Interviewer: The target is the DPH-type MB domain-containing protein from Trypanozoon, with this sequence: MHAAPYEEVALSDMLLEDGKLRYPCPCGDLFELSLSEFAKGSVVAECPTCSLTVRIICNEEERHAFLLRCNALNGVRDVVIA

The starting nanobody, numbered sequentially along its chain, is: DVQLVESGGGLVQAGGSLGLSCAASGTLSSILLMGWYRQAPGKQREMVATSDSKGRAYYADSAKGRFTISRDNAKNTVYLQMNSLKPEDTAVYYCNYLAEDSDGRLGNYWGQGTQVTVSS

This is the structural model for those sequences.
């Protein structure tokens, strides 16, 4: 059983930056969860400064839809067919 | 470096079936999403089917009921069984992995594509 999070946050309220899901922390830093840890099943973003956490509210269908959108946003790696 | 190799494409008559496979060579730290996309001439590349890290399958409406994605985690291989093929399925089919490299960087990895042609 995990400690209670500071806040529960809808996935739609998280900001995707630099491969990380981020959300403002009351300490002035950001809660962060890497996109790869999120894709593996984590829903806990942690503030690196004060160690508070937020829990991201999403089900597995929402996770998949989000990852598909991230795949489209990563379109700069559109591999040329050899 | 990671390379994806598709196989199984070809020419088939409408109503027929084809099986595609895609194997990853090289080293990936973790594979988050595996799947198949296709691009017909003059159209945008579109998702056909994907499989997440837990093995759940997701399908585009155009593929639902006719196509089946599966995977062999031991071989890092994803498959697409295509049944009841229609001329509209004619396209280059690409496999795709959304994965981390050894540095933890997230990337999209694409194969070179395999042509599927469905004749009427």
């Amino acid at each position: 059983m995990h400690a209670a999070p500071y806040e529960e946050v809808a996935l739609s309220d998280m900001l995707l930056e630099d491969g990380k899901l981020r959300y403002p922390c009351p300490c002035g830093d950001l809660f962060e969860l890497s996109l790869s840890e999120f894709a593996k099943g984590s829903v806990v973003a942690e503030c690196p400064t004060c160690s508070l956490t937020v829990r991201i509210i999403c089900n597995e269908e929402e996770r998949h839809a989000f990852l598909l959108r991230c795949n489209a946003l990563n379109g700069v790696r559109d591999v040329v067919i050899a | 470096d990671v390379q994806l190799v598709e196989s199984g494409g070809g020419l088939v008559q409408a109503g027929g079936s084809l099986g595609l496979s895609c194997a990853a060579s090289g080293t990936l730290s973790s594979i988050l999403l595996m799947g198949w996309y296709r691009q017909a001439p003059g159209k945008q590349r579109e998702m056909v089917a994907t499989s997440d890290s837990k093995g759940r399958a997701y399908y585009a409406d155009s593929a639902k009921g006719r196509f089946t994605i599966s995977r062999d985690n031991a071989k890092n291989t994803v498959y697409l069984q295509m049944n009841s093929l229609k001329p509209e399925d004619t396209a280059v089919y690409y496999c795709n992995y959304l994965a981390e490299d050894s540095d933890g960087r997230l990337g999209n990895y694409w194969g070179q594509g395999t042509q599927v042609t469905v004749s009427s």

Designer: Every structure and every effect on binding discussed here is a computational prediction, not a measurement.

Interviewer: What does L98R, in the binder's CDR3, do?

Designer: It is predicted to impair binding. L98 only grazes the target's L67 and N71, and arginine yields no reliable model of the complex. A charge may be hard to accommodate there.

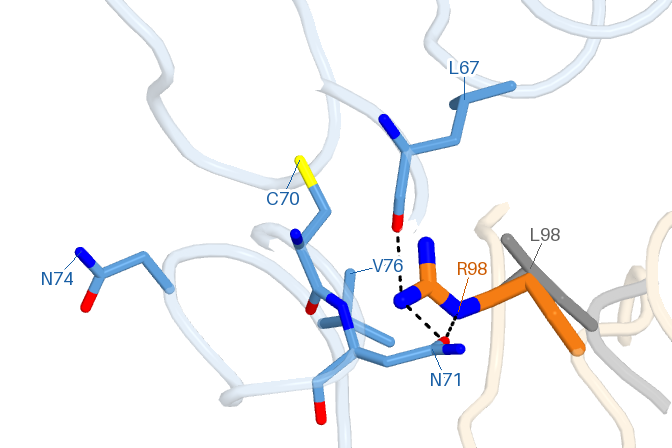
L98R near target L67, C70 and N71, with the old side chain gray, the new one orange and target residues blue. In every panel, a dashed line is a polar contact in that particular model; the discussion ignores those that don't recur across predictions.

Interviewer: And L98F at the same position?

Designer: That is predicted to improve binding, so this mutant becomes the template for further mutations. Phenylalanine rests against the target's L35, C70 and N71, probably filling space that leucine leaves empty. The binder also shifts, bringing its L32 against target L35.

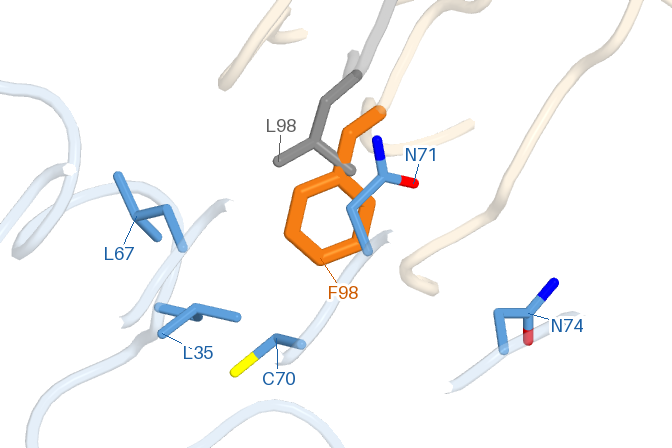
L98F with target L35, C70 and N71.

Interviewer: What about K54S in CDR2?

Designer: Predicted binding is essentially unchanged, and the template keeps lysine. K54 only brushes the target's K40, while serine finds no lasting partner, so little seems to be lost or gained.

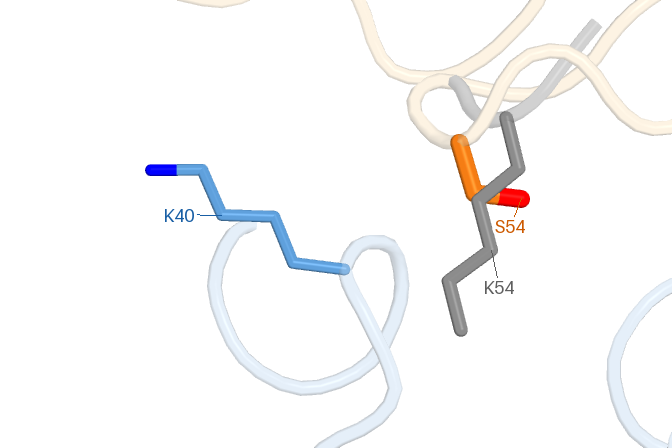
K54S beside target K40.

Interviewer: Suppose L33I in CDR1 is combined with F98L.

Designer: The pair is predicted to impair binding. Binder residue 33 keeps target L67 but trades L68 for H64, and residue 98 gives up target L35, C70 and N71 for L67. As the binder shifts, its E100 gains a salt bridge to target K40, but its L32 leaves target L35 and S36, and its M47 leaves target L68. Losing the aromatic ring is a plausible cause, though this mutant cannot separate the mutations.

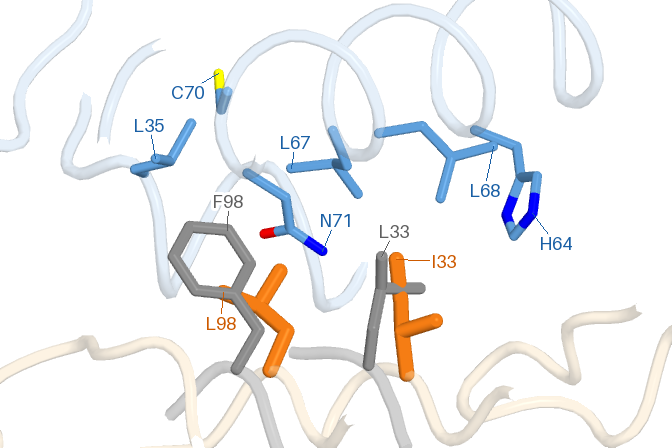
L33I and F98L with target L35, H64, L67, L68, C70 and N71.

Interviewer: How do R56H and Y58E fare together in CDR2?

Designer: They are predicted to improve binding, and both enter the template. R56 has a salt bridge to target E60. Histidine gives that up, but lies against the target's E60, E61 and H64, hydrogen bonding to H64 through both backbone and side chain. Binder residue 58 contacts H64 before and after, and binder M47 loses target L68. Either mutation could be responsible.

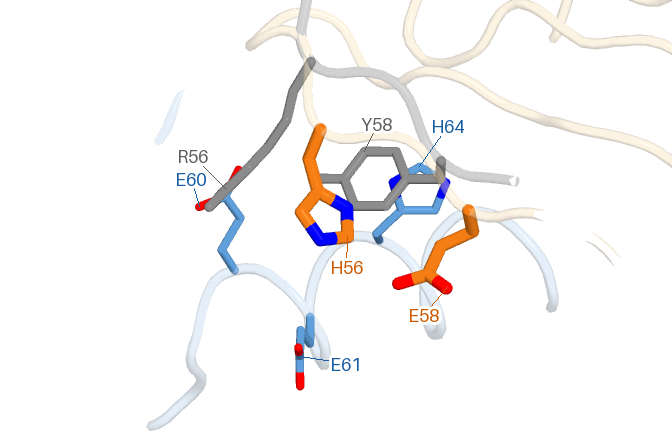
R56H and Y58E with target E60, E61 and H64.

Interviewer: What does L33I do by itself?

Designer: It leaves predicted binding about the same, so leucine stays. Isoleucine holds on to the target's L67 and L68 but loses H64. Binder D52 gains a hydrogen bond to target H64 and binder K54 meets target K40, while binder N108 loses its hydrogen bonds to target N71. Either hydrophobic side chain seems to serve.

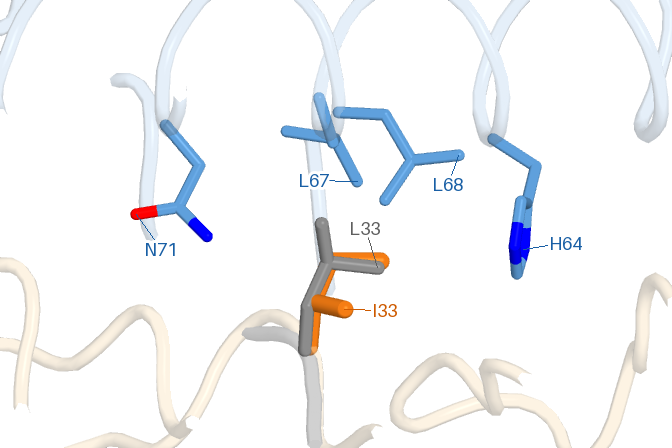
L33I with target H64, L67 and L68.

Interviewer: And S51N in CDR2 with L106G in CDR3?

Designer: This mutant is predicted to impair binding. Binder residue 51 hardly reaches target H64 in either form, whereas glycine removes L106's contact with target L35. That lost hydrophobic contact may be the cost, although it is not isolated. Binder K54 gains contact with target K40 and a salt bridge to E60, evidently without making up the difference.

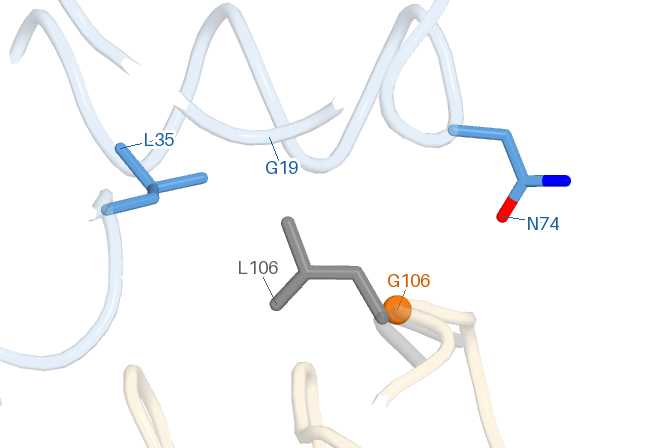
L106G near target G19, L35 and N74.

Interviewer: What if H56R restores the arginine?

Designer: No appreciable change in binding is predicted, and the template retains histidine. Arginine touches only target E60, without histidine's contacts to E61 and H64, so those hydrogen bonds appear dispensable. This points to Y58E as the source of the earlier gain, though its contacts do not show why.

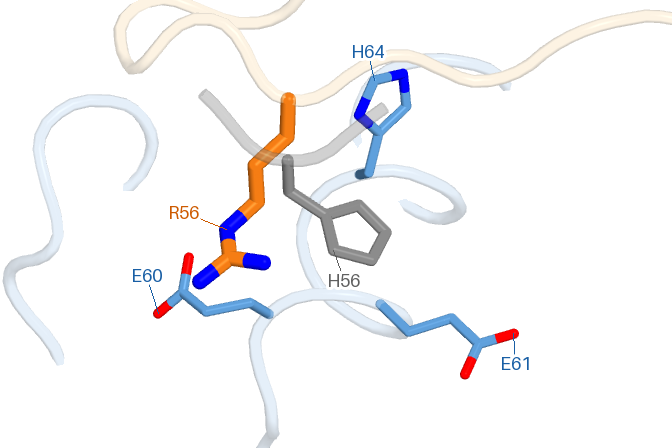
H56R with target E60, E61 and H64.

Interviewer: How about L33N together with T50L in CDR2?

Designer: They are predicted to impair binding severely. In the template, L33 lies against the target's H64, L67 and L68, and T50 hydrogen bonds to H64 while touching L68. The mutant has no credible docked arrangement. Making one position polar and the other bulkier may spoil the fit to this shared patch.

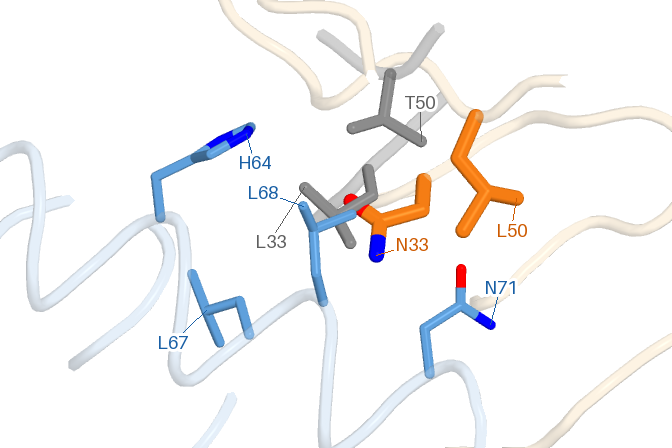
L33N and T50L with target H64, L67 and L68.

Interviewer: What happens with L106W?

Designer: Tryptophan is predicted to impair binding. It keeps leucine's contact with target L35 and adds the target's G19 and S36, so the contacts do not explain the loss. Touching more of the target need not mean fitting it better.

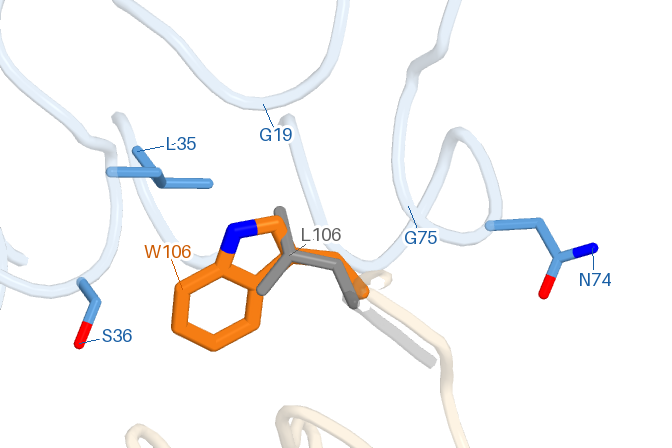
L106W with target G19, L35 and S36.

Interviewer: And F98L alone?

Designer: The reversion is predicted to impair binding. Leucine still meets target N71 but loses L35 and C70. With the mutation isolated, this supports the idea that the larger ring helps by reaching those nonpolar target side chains.

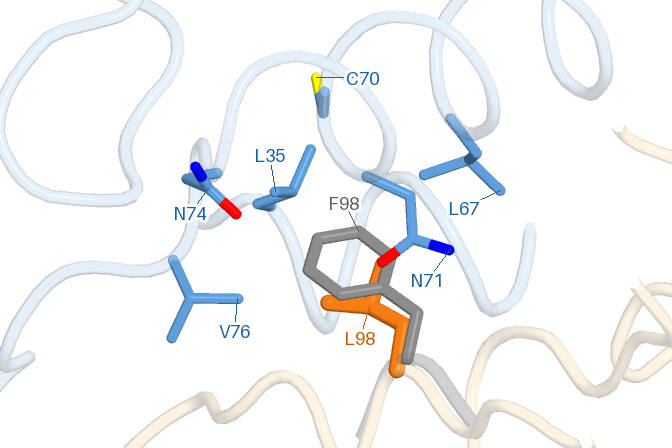
F98L with target L35, C70 and N71.

Interviewer: What comes of pairing D52R in CDR2 with N108G in CDR3?

Designer: The combination is predicted to impair binding. D52 only skims target H64. Arginine presses against it and forms a salt bridge with target E60, but also approaches the target's positively charged R63. Glycine loses N108's hydrogen bonds to target N71 and its contact with N74. Binder S53 also loses a hydrogen bond to the backbone of target A39, and binder H56 no longer rests on H64. Both repulsion and lost bonds could contribute.

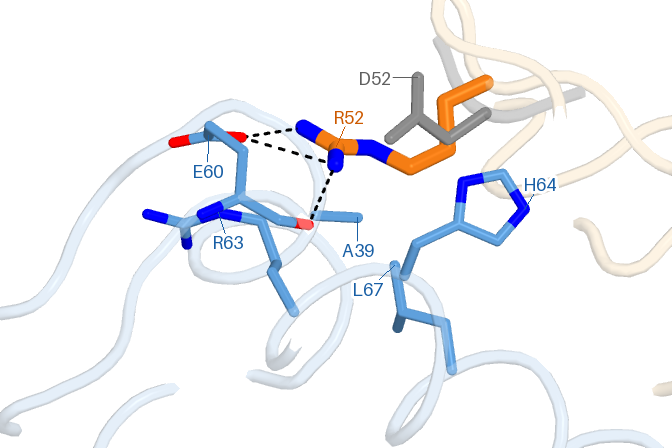
D52R with target E60, R63 and H64.

Interviewer: What about F98S with N108Y?

Designer: Predicted binding is greatly impaired, and the binder cannot be placed with confidence. Serine lacks the ring that meets the target's L35, C70 and N71, and tyrosine replaces the amide that bonds to N71. How much each matters is unclear.

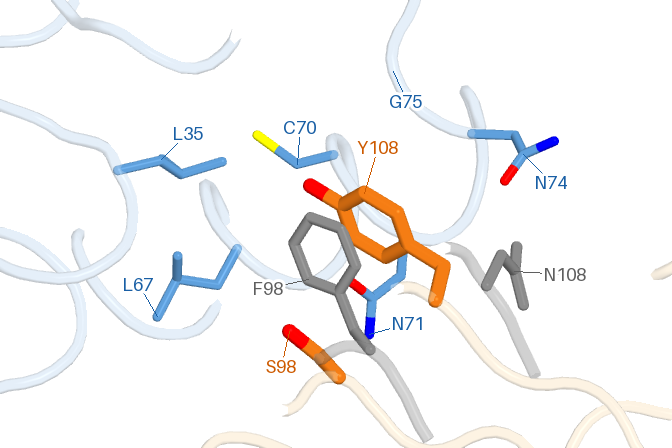
F98S and N108Y with target L35, C70, N71 and N74.

Interviewer: What does T50G do?

Designer: It is predicted to impair binding sharply, leaving no trustworthy model of the complex. Glycine has neither threonine's hydroxyl to bond with target H64 nor its methyl group to offer target L68, which may explain the drop.

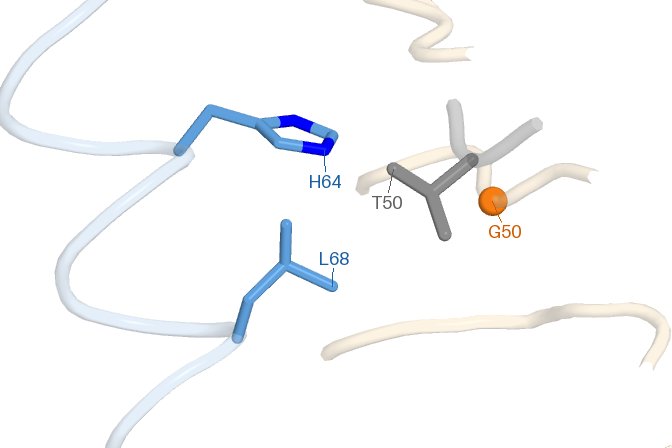
T50G with target H64 and L68.

Interviewer: And T50Q?

Designer: Glutamine too is predicted to impair binding severely, again with no dependable placement. It can hydrogen bond, but is probably too long for threonine's spot beside the target's H64 and L68. With the glycine and leucine mutants, this suggests a need for a small side chain of just the right shape.

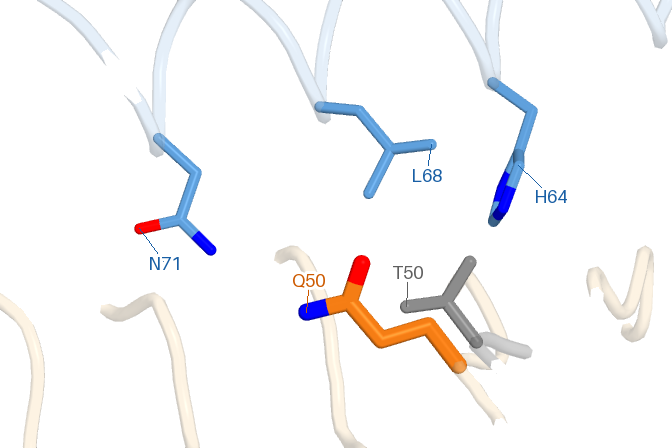
T50Q with target H64, L68 and N71.

Interviewer: How does L33G fare?

Designer: A large impairment of binding is predicted. Without leucine against the target's H64, L67 and L68, no convincing complex emerges. Since isoleucine is tolerated, hydrophobic bulk seems to be what this position requires.

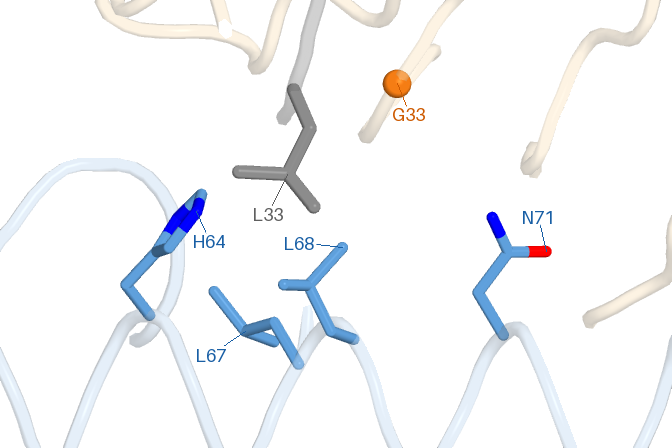
L33G with target H64, L67 and L68.

Interviewer: What does K54S do on the current template?

Designer: Here it is predicted to improve binding greatly, and it is carried forward. Lysine scarcely reaches target A39, whereas serine makes a backbone-to-backbone hydrogen bond with it and sits against K40. Binder S53 bonds to the backbone of target K40, and binder D52 bonds to target H64 and touches L67. The cost is hydrogen bonds from the binder's H56 backbone, E100 and N108 to target H64, S36 and N71, respectively.

The smaller residue may let CDR2 settle closer. The same mutation is neutral without R56H and Y58E, so its benefit apparently depends on its neighbours.

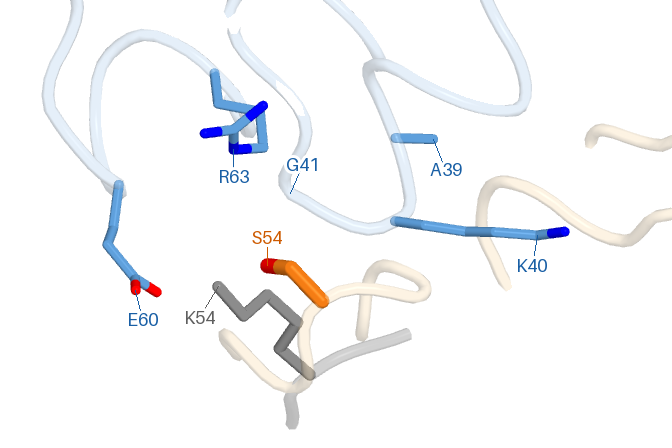
K54S with target A39, K40 and E60.

Interviewer: And D52I with N108T?

Designer: Together they are predicted to improve binding, and both join the template. Isoleucine gives up aspartate's hydrogen bond to target H64, keeps contact with H64 and L67, and adds R63. N108 merely touches target N71 in the preceding template, but threonine hydrogen bonds to its backbone and side chain, and to target N74. Binder S54 and H56 gain hydrogen bonds to target E60 and H64, respectively. Better nonpolar contact and better polar pairing may both help, but neither mutation is isolated.

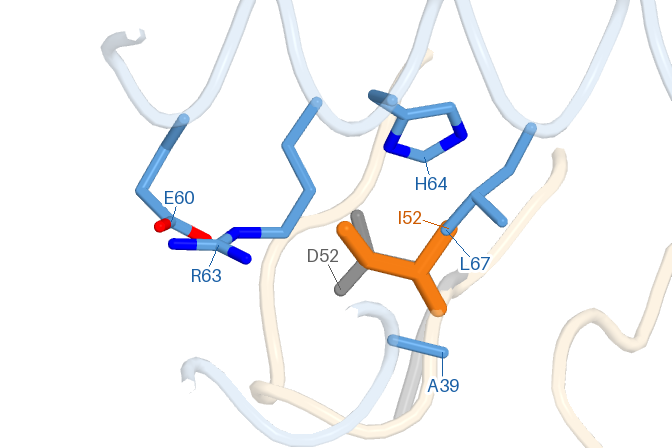
D52I with target R63, H64 and L67.

Interviewer: Which design is best overall?

Designer: That last mutant, carrying D52I, K54S, R56H, Y58E, L98F and N108T. Its interface is modelled with confidence, and its predicted binding is far better than the starting nanobody's. Its sequence is: DVQLVESGGGLVQAGGSLGLSCAASGTLSSILLMGWYRQAPGKQREMVATSISSGHAEYADSAKGRFTISRDNAKNTVYLQMNSLKPEDTAVYYCNYFAEDSDGRLGTYWGQGTQVTVSS

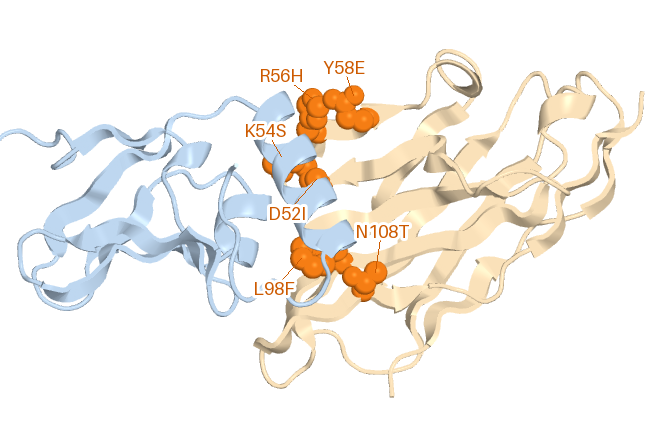
The final complex, with the target pale blue, the binder pale orange and side chains that differ from the start as orange spheres.

Interviewer: So what does this target want from a binder?

Designer: The predictions favor a close fit along the target helix bearing H64, L67, L68 and N71. On the binder, that means leucine or isoleucine at 33, threonine at 50 to bond with target H64, and phenylalanine at 98 to span target L35, C70 and N71. Alongside H56 and E58, they favor serine at 54, near target A39 and K40. Isoleucine at 52 and threonine at 108 are favored as a pair, while 56 accepts histidine or arginine where compared.

They disfavor glycine at 33 or 50, glutamine at 50, arginine or leucine at 98, and tryptophan at 106. Glycine at 106 or 108, asparagine at 33 and arginine at 52 also warrant caution, though each appears only alongside another mutation.